Antibody Fv variants against a bacterial NADAR domain-containing protein

The target was a bacterial NADAR domain-containing protein, or possibly one domain of it: MGRKVKKFDLDIWNEHKYEIVKKGNFLKFSQNEGFKEFLLSTDNKILVEASPYDTIWGIGMLETDPNTKNPVQWNGENLLGFALMEVRDELGISNKKEQ

The starting Fv, with its heavy chain (HC) and light chain (LC) each numbered sequentially: VH: EVQLVQSGAEVKKPGSSVKVSCKASGGFSGPTAISWVRQAPGQGLEWMGAIISRFGLINYAQKFQGRVTITADESTSTAYMELSSLRSEDTAVYYCARRSLLWSALKYWGQGTLVTVSS VL: NFMLTQPHSVSESPGKTVTISCTRSSGSINSGGFQWYQQRPGSAPTTVIYEDDELASGVPDRFSGSIDSSSNSASLTISGLKTEDEADYYCQSSKTPIRPTIFGGGTKLTVL

All structures and binding effects described here were predicted by computation, and none was measured in an experiment.

The first variant was LC R99→E, in CDR-L3. The arginine hydrogen-bonded to target N75 and to the backbone of V72, Q73 and W74, while lying against V72 and Q73. This variant ranked about level with the starting design, which remained the reference (the best design so far, on which each new edit was made). The glutamate only grazed target V72, and LC T96 lost its contact with target G76. Since even a charge reversal was tolerated, those hydrogen bonds probably added little to the predicted binding.

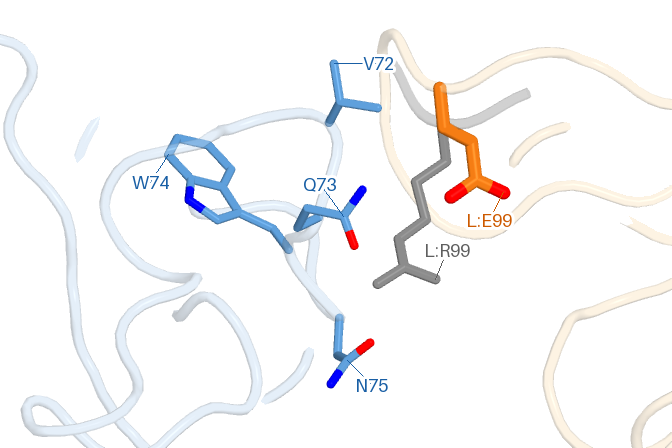
LC R99→E, with the old side chain in gray, the new one in orange and target V72, Q73, W74 and N75 in blue. Only one of the repeated predictions is pictured each time, with dashes for its possible hydrogen bonds; only those that persist from model to model count as bonds in the text.

HC L102→R replaced a CDR-H3 leucine that rested against target N14 and L79. The ranking hardly moved, and the edit was not kept. The arginine still touched N14 and formed a salt bridge with target D11, but it also sat near the positive charge of target K7. Elsewhere, HC L101 lost target E15, LC I98 lost target P71, and LC R99 lost its hydrogen bond to target V72. The repulsion and the lost contacts may have cancelled out the new ion pair.

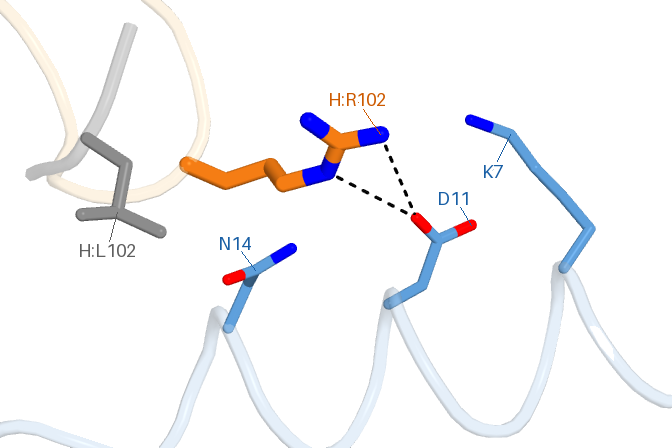
HC L102→R near target K7, D11 and N14, with the old binder superimposed on the new pose.

One position earlier, HC L101→I changed a leucine that contacted target E15 and Y18. It ranked about the same, so the reference stood. Isoleucine kept Y18 but no longer reached E15. This suggests that a hydrophobic side chain against the tyrosine ring mattered more than its exact branching.

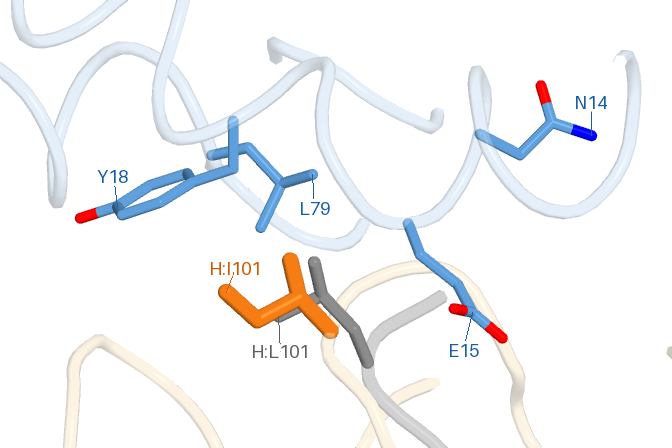
HC L101→I with target N14, E15, Y18 and L79.

In CDR-H2, HC R54→Q took the charge off a residue that formed a salt bridge with target D89. The variant ranked far lower and was dropped. The Fv could not be placed reliably on the target, so nothing firm can be said about the glutamine's contacts. A likely explanation is that a shorter, neutral amide could not stand in for arginine beside this acidic stretch of helix.

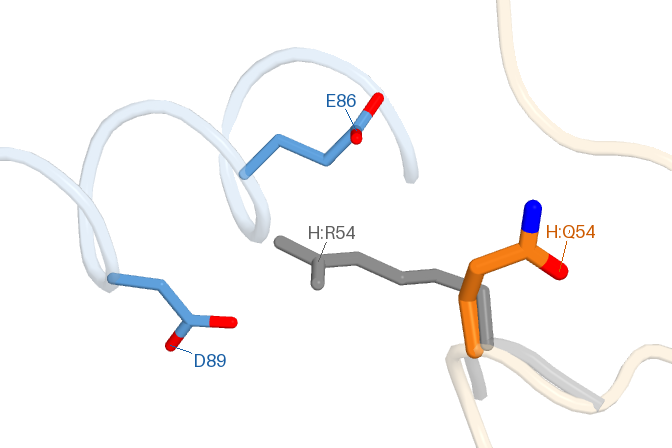
HC R54→Q with target E86 and D89.

LC D53→R reversed the charge of a CDR-L2 aspartate that had only marginal contact with target K7. There was no real change in rank, and the aspartate stayed. The arginine found no consistent partner on the target, so this position was probably too peripheral for its charge to count.

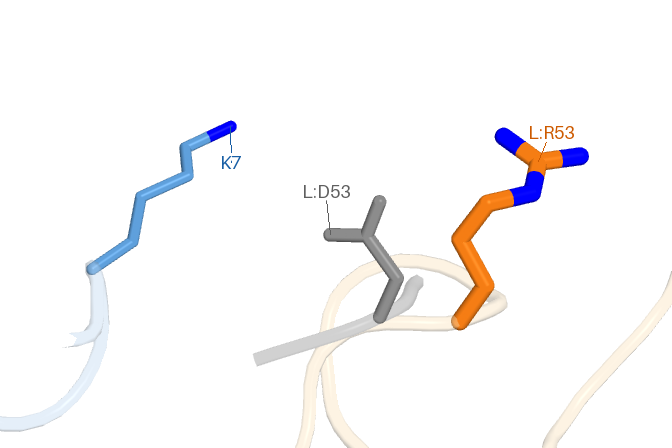
LC D53→R beside target K7.

Back in CDR-L3, LC I98→L altered a side chain that lay against target P71 and V72. This one ranked higher and became the reference. Leucine touched the same two residues, while HC R98 gained a salt bridge with target E15 and LC R99 lost its hydrogen bond to the backbone of target V72. The local contacts alone do not explain the gain. Moving the branch point farther from the backbone may have let the Fv settle more comfortably on this small hydrophobic patch.

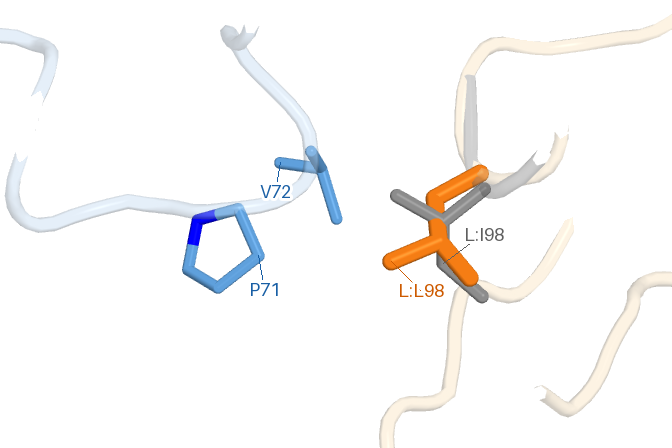
LC I98→L against target P71 and V72.

HC R54→S put a small polar residue in place of the CDR-H2 arginine, which in the new reference paired with both E86 and D89 of the target. The result ranked lower and was set aside. Serine made no lasting contact, HC I52 came away from target F82, and the bridge from HC R98 to target E15 disappeared. Both neutral replacements fared worse, which points to a need for a long, positively charged side chain here. The contacts do not show why glutamine cost more than serine, and the two were tried on different references.

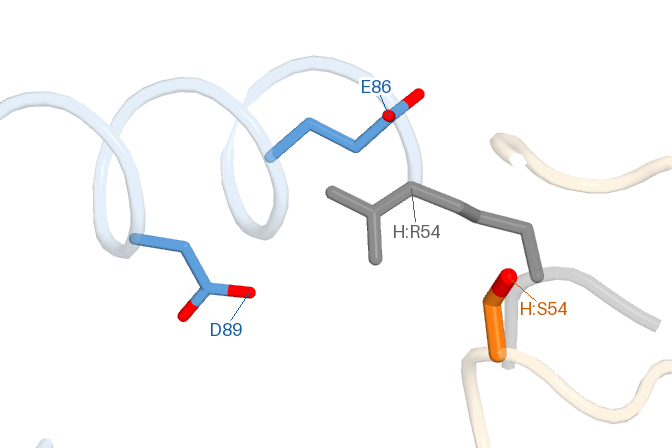
HC R54→S with target E86 and D89.

HC L102→G removed the CDR-H3 side chain that by then touched target N14, I56 and L79. The variant ranked higher and took over as the reference. The pose shifted, and the glycine backbone hydrogen-bonded to target E77. HC L101 picked up target L79, HC W103 met target N14, and the backbone of LC L55 formed a hydrogen bond to target K7. In exchange, HC P31 lost target L79, and HC R98 and L101 both lost target E15. Glycine's small size and conformational freedom probably let the loop backbone approach E77, which seems to have been worth more than the leucine's packing.

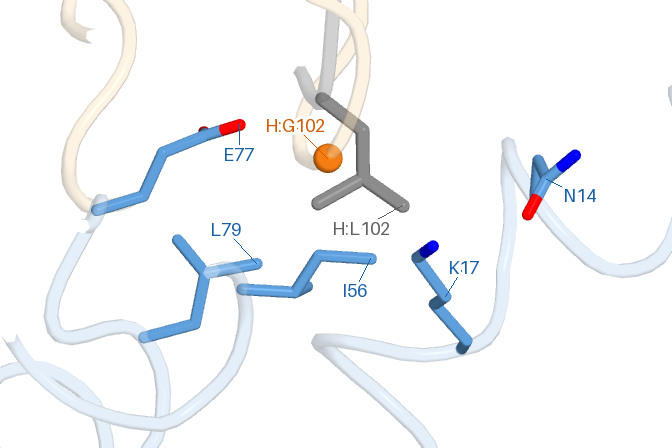
HC L102→G among target N14, K17, I56, E77 and L79.

Next came HC S53→P, at a CDR-H2 serine with no consistent target contact. Proline ranked higher, and it was carried into the reference. It had no consistent contact either, so the interface offers no direct explanation. Because proline restricts the backbone, it may have steadied the loop that presents HC R54 and F55 to the target helix running through F82, M85, E86 and D89.

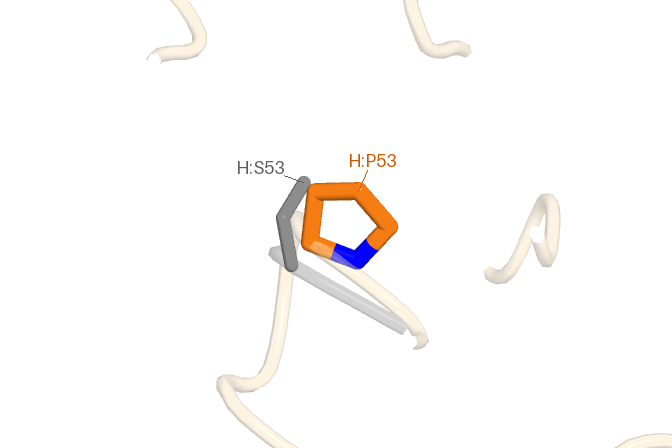
HC S53→P, with no target residue near enough to be drawn.

HC W103→Y exchanged one aromatic residue for another in CDR-H3. The tryptophan leaned on target N14, and its backbone hydrogen-bonded to target E77. The two versions ranked about equally, leaving the reference unchanged. Tyrosine kept the contact with N14 and added a hydrogen bond to it, but the backbone bond to E77 was no longer present. Trading one hydrogen bond for another plausibly came out even.

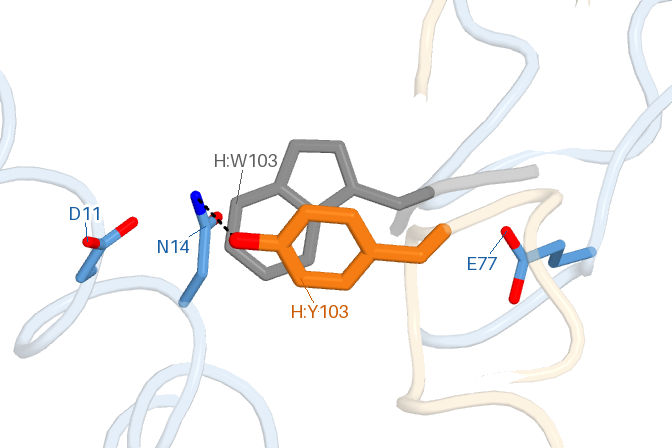
HC W103→Y with target D11, N14 and E77.

HC W103→L gave the same position an aliphatic side chain, again replacing the tryptophan that engaged target N14 and E77. With leucine the design ranked higher, making it the new reference. The side chain lay against target L10 and D11, and the backbone bond to E77 survived. HC S100 now touched and hydrogen-bonded to target D11, and HC R98 regained its salt bridge with target E15, although HC L101 lost target L79. The smaller residue probably fitted better near L10 and allowed its neighbours to reach the acidic side chains of that helix.

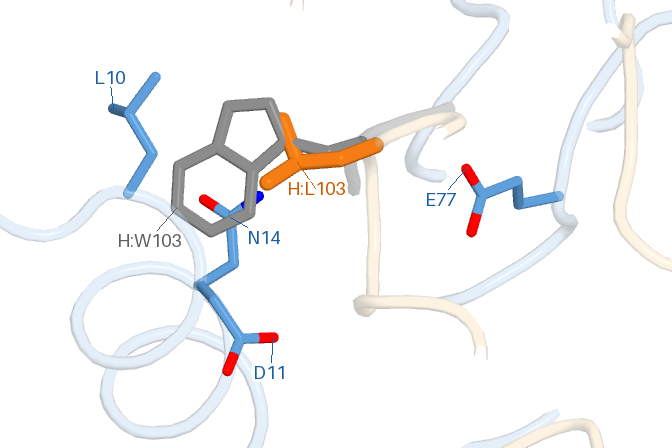
HC W103→L with target L10, D11, N14 and E77.

HC I58→E introduced a negative charge at a CDR-H2 position that only brushed target V72. The rank was essentially unchanged, and isoleucine was retained. Glutamate made the same faint contact, which suggests that this side chain had little part in the interface.

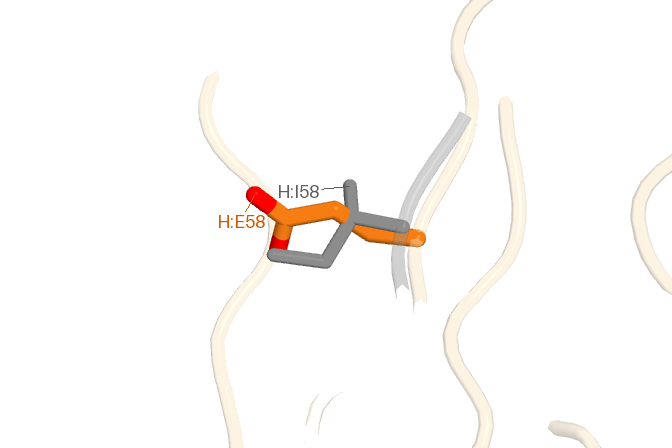
HC I58→E, with no target residue close enough to appear.

HC G102→A added a methyl group to the glycine whose backbone bonded to target E77. It ranked lower than the reference, so glycine stayed. Alanine touched target N14 and I56, HC L101 regained target L79, and LC E54 met target K7. However, the backbone bonds from HC positions 102 and 103 to E77 were both gone, as were the contacts of HC S100 with target D11. Alanine touched some of the same residues as the earlier leucine, and even this small side chain apparently kept the loop from its preferred hydrogen bonds.

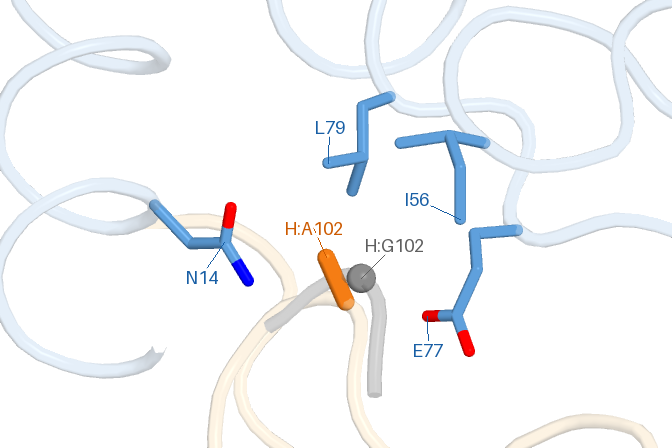
HC G102→A among target N14, I56, E77 and L79.

In CDR-H1, HC P31→S replaced a proline that nestled against target Y18, L79 and F82. The serine variant ranked far lower and was not taken forward. It still touched Y18 and F82 but lost L79, and the links from HC R98 to target E15 and from HC S100 to target D11 broke. New contacts from HC R54 to target E86 and from the LC L55 backbone to target K7 did not make up for this. Proline's nonpolar ring probably suited the hydrophobic patch much better than a hydroxyl did, and its rigidity may also have helped to position the loop.

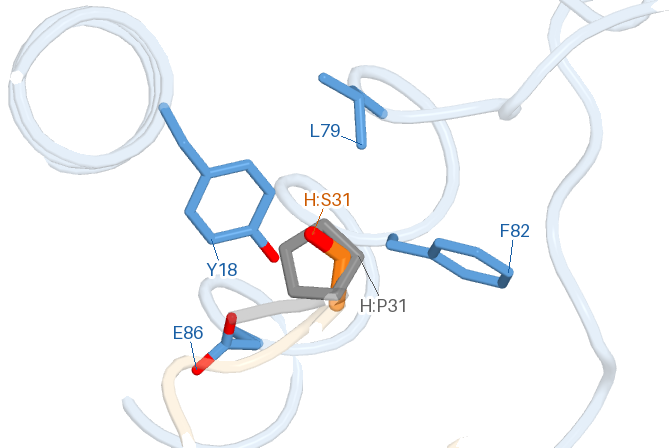
HC P31→S with target Y18, L79, F82 and E86.

HC L101→H changed the CDR-H3 leucine that lay against target E15 and Y18 and made a backbone hydrogen bond to target N14. Histidine ranked lower, and the reference held. It touched target Y18 and L79, and its backbone bond went to target K17 instead. HC S100 left target D11 for a hydrogen bond to E15, HC K107 gained a salt bridge with E15, HC L103 met target N14, and HC P31 lost target L79. Isoleucine had been tolerated in an earlier background, so the likely problem was that a polar ring fitted this site less well and displaced the surrounding loop.

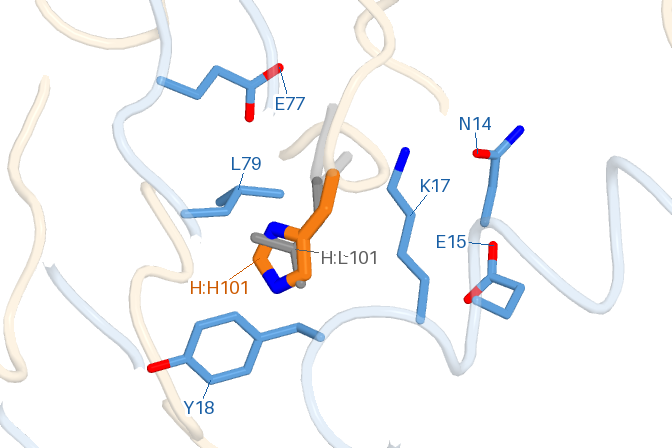
HC L101→H with target N14, E15, K17, Y18, E77 and L79.

The best design overall combined HC S53→P/L102→G/W103→L with LC I98→L. It ranked far higher than the starting Fv, and its interface was predicted with confidence.

Its sequence was: VH: EVQLVQSGAEVKKPGSSVKVSCKASGGFSGPTAISWVRQAPGQGLEWMGAIIPRFGLINYAQKFQGRVTITADESTSTAYMELSSLRSEDTAVYYCARRSLGLSALKYWGQGTLVTVSS VL: NFMLTQPHSVSESPGKTVTISCTRSSGSINSGGFQWYQQRPGSAPTTVIYEDDELASGVPDRFSGSIDSSSNSASLTISGLKTEDEADYYCQSSKTPLRPTIFGGGTKLTVL

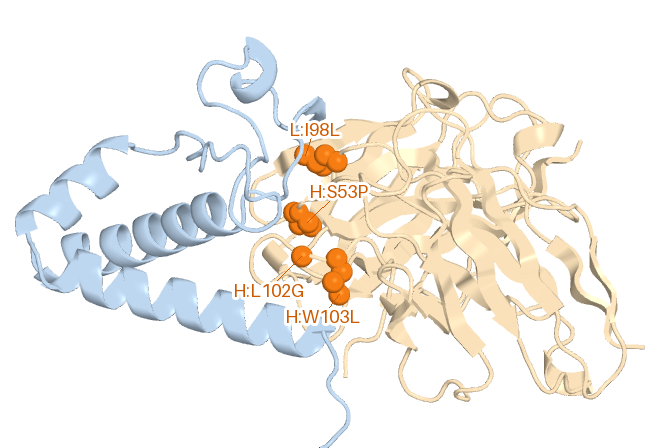
The whole final complex, with the target in pale blue, the binder in pale orange and the side chains that differ from the start as orange spheres.

Taken together, the predictions favored a binder that covered the target's hydrophobic patch at Y18, L79 and F82 and placed positive charges against the acidic residues on either side. The clearest preferences were for proline at HC 31, on that patch, and arginine at HC 54, facing target E86 and D89. HC I52, F55 and L57 also surrounded target F82, while HC R98 paired with target E15 and HC K107 with target D9 and D11, though none of these binder positions was edited. In CDR-H3, the favored pattern was an aliphatic residue at HC 101 against target Y18, glycine at HC 102 with its backbone bonded to target E77, and leucine rather than an aromatic at HC 103 beside target L10. Leucine was also preferred at LC 98, on target P71 and V72, as was proline at HC 53, probably for loop shape.

The changes to avoid, according to the predictions, were neutralizing HC 54, putting a polar residue at HC 31 or HC 101, and adding even a methyl group to HC G102. LC 53, LC 99 and HC 58 each accepted a change of charge with little effect on predicted binding.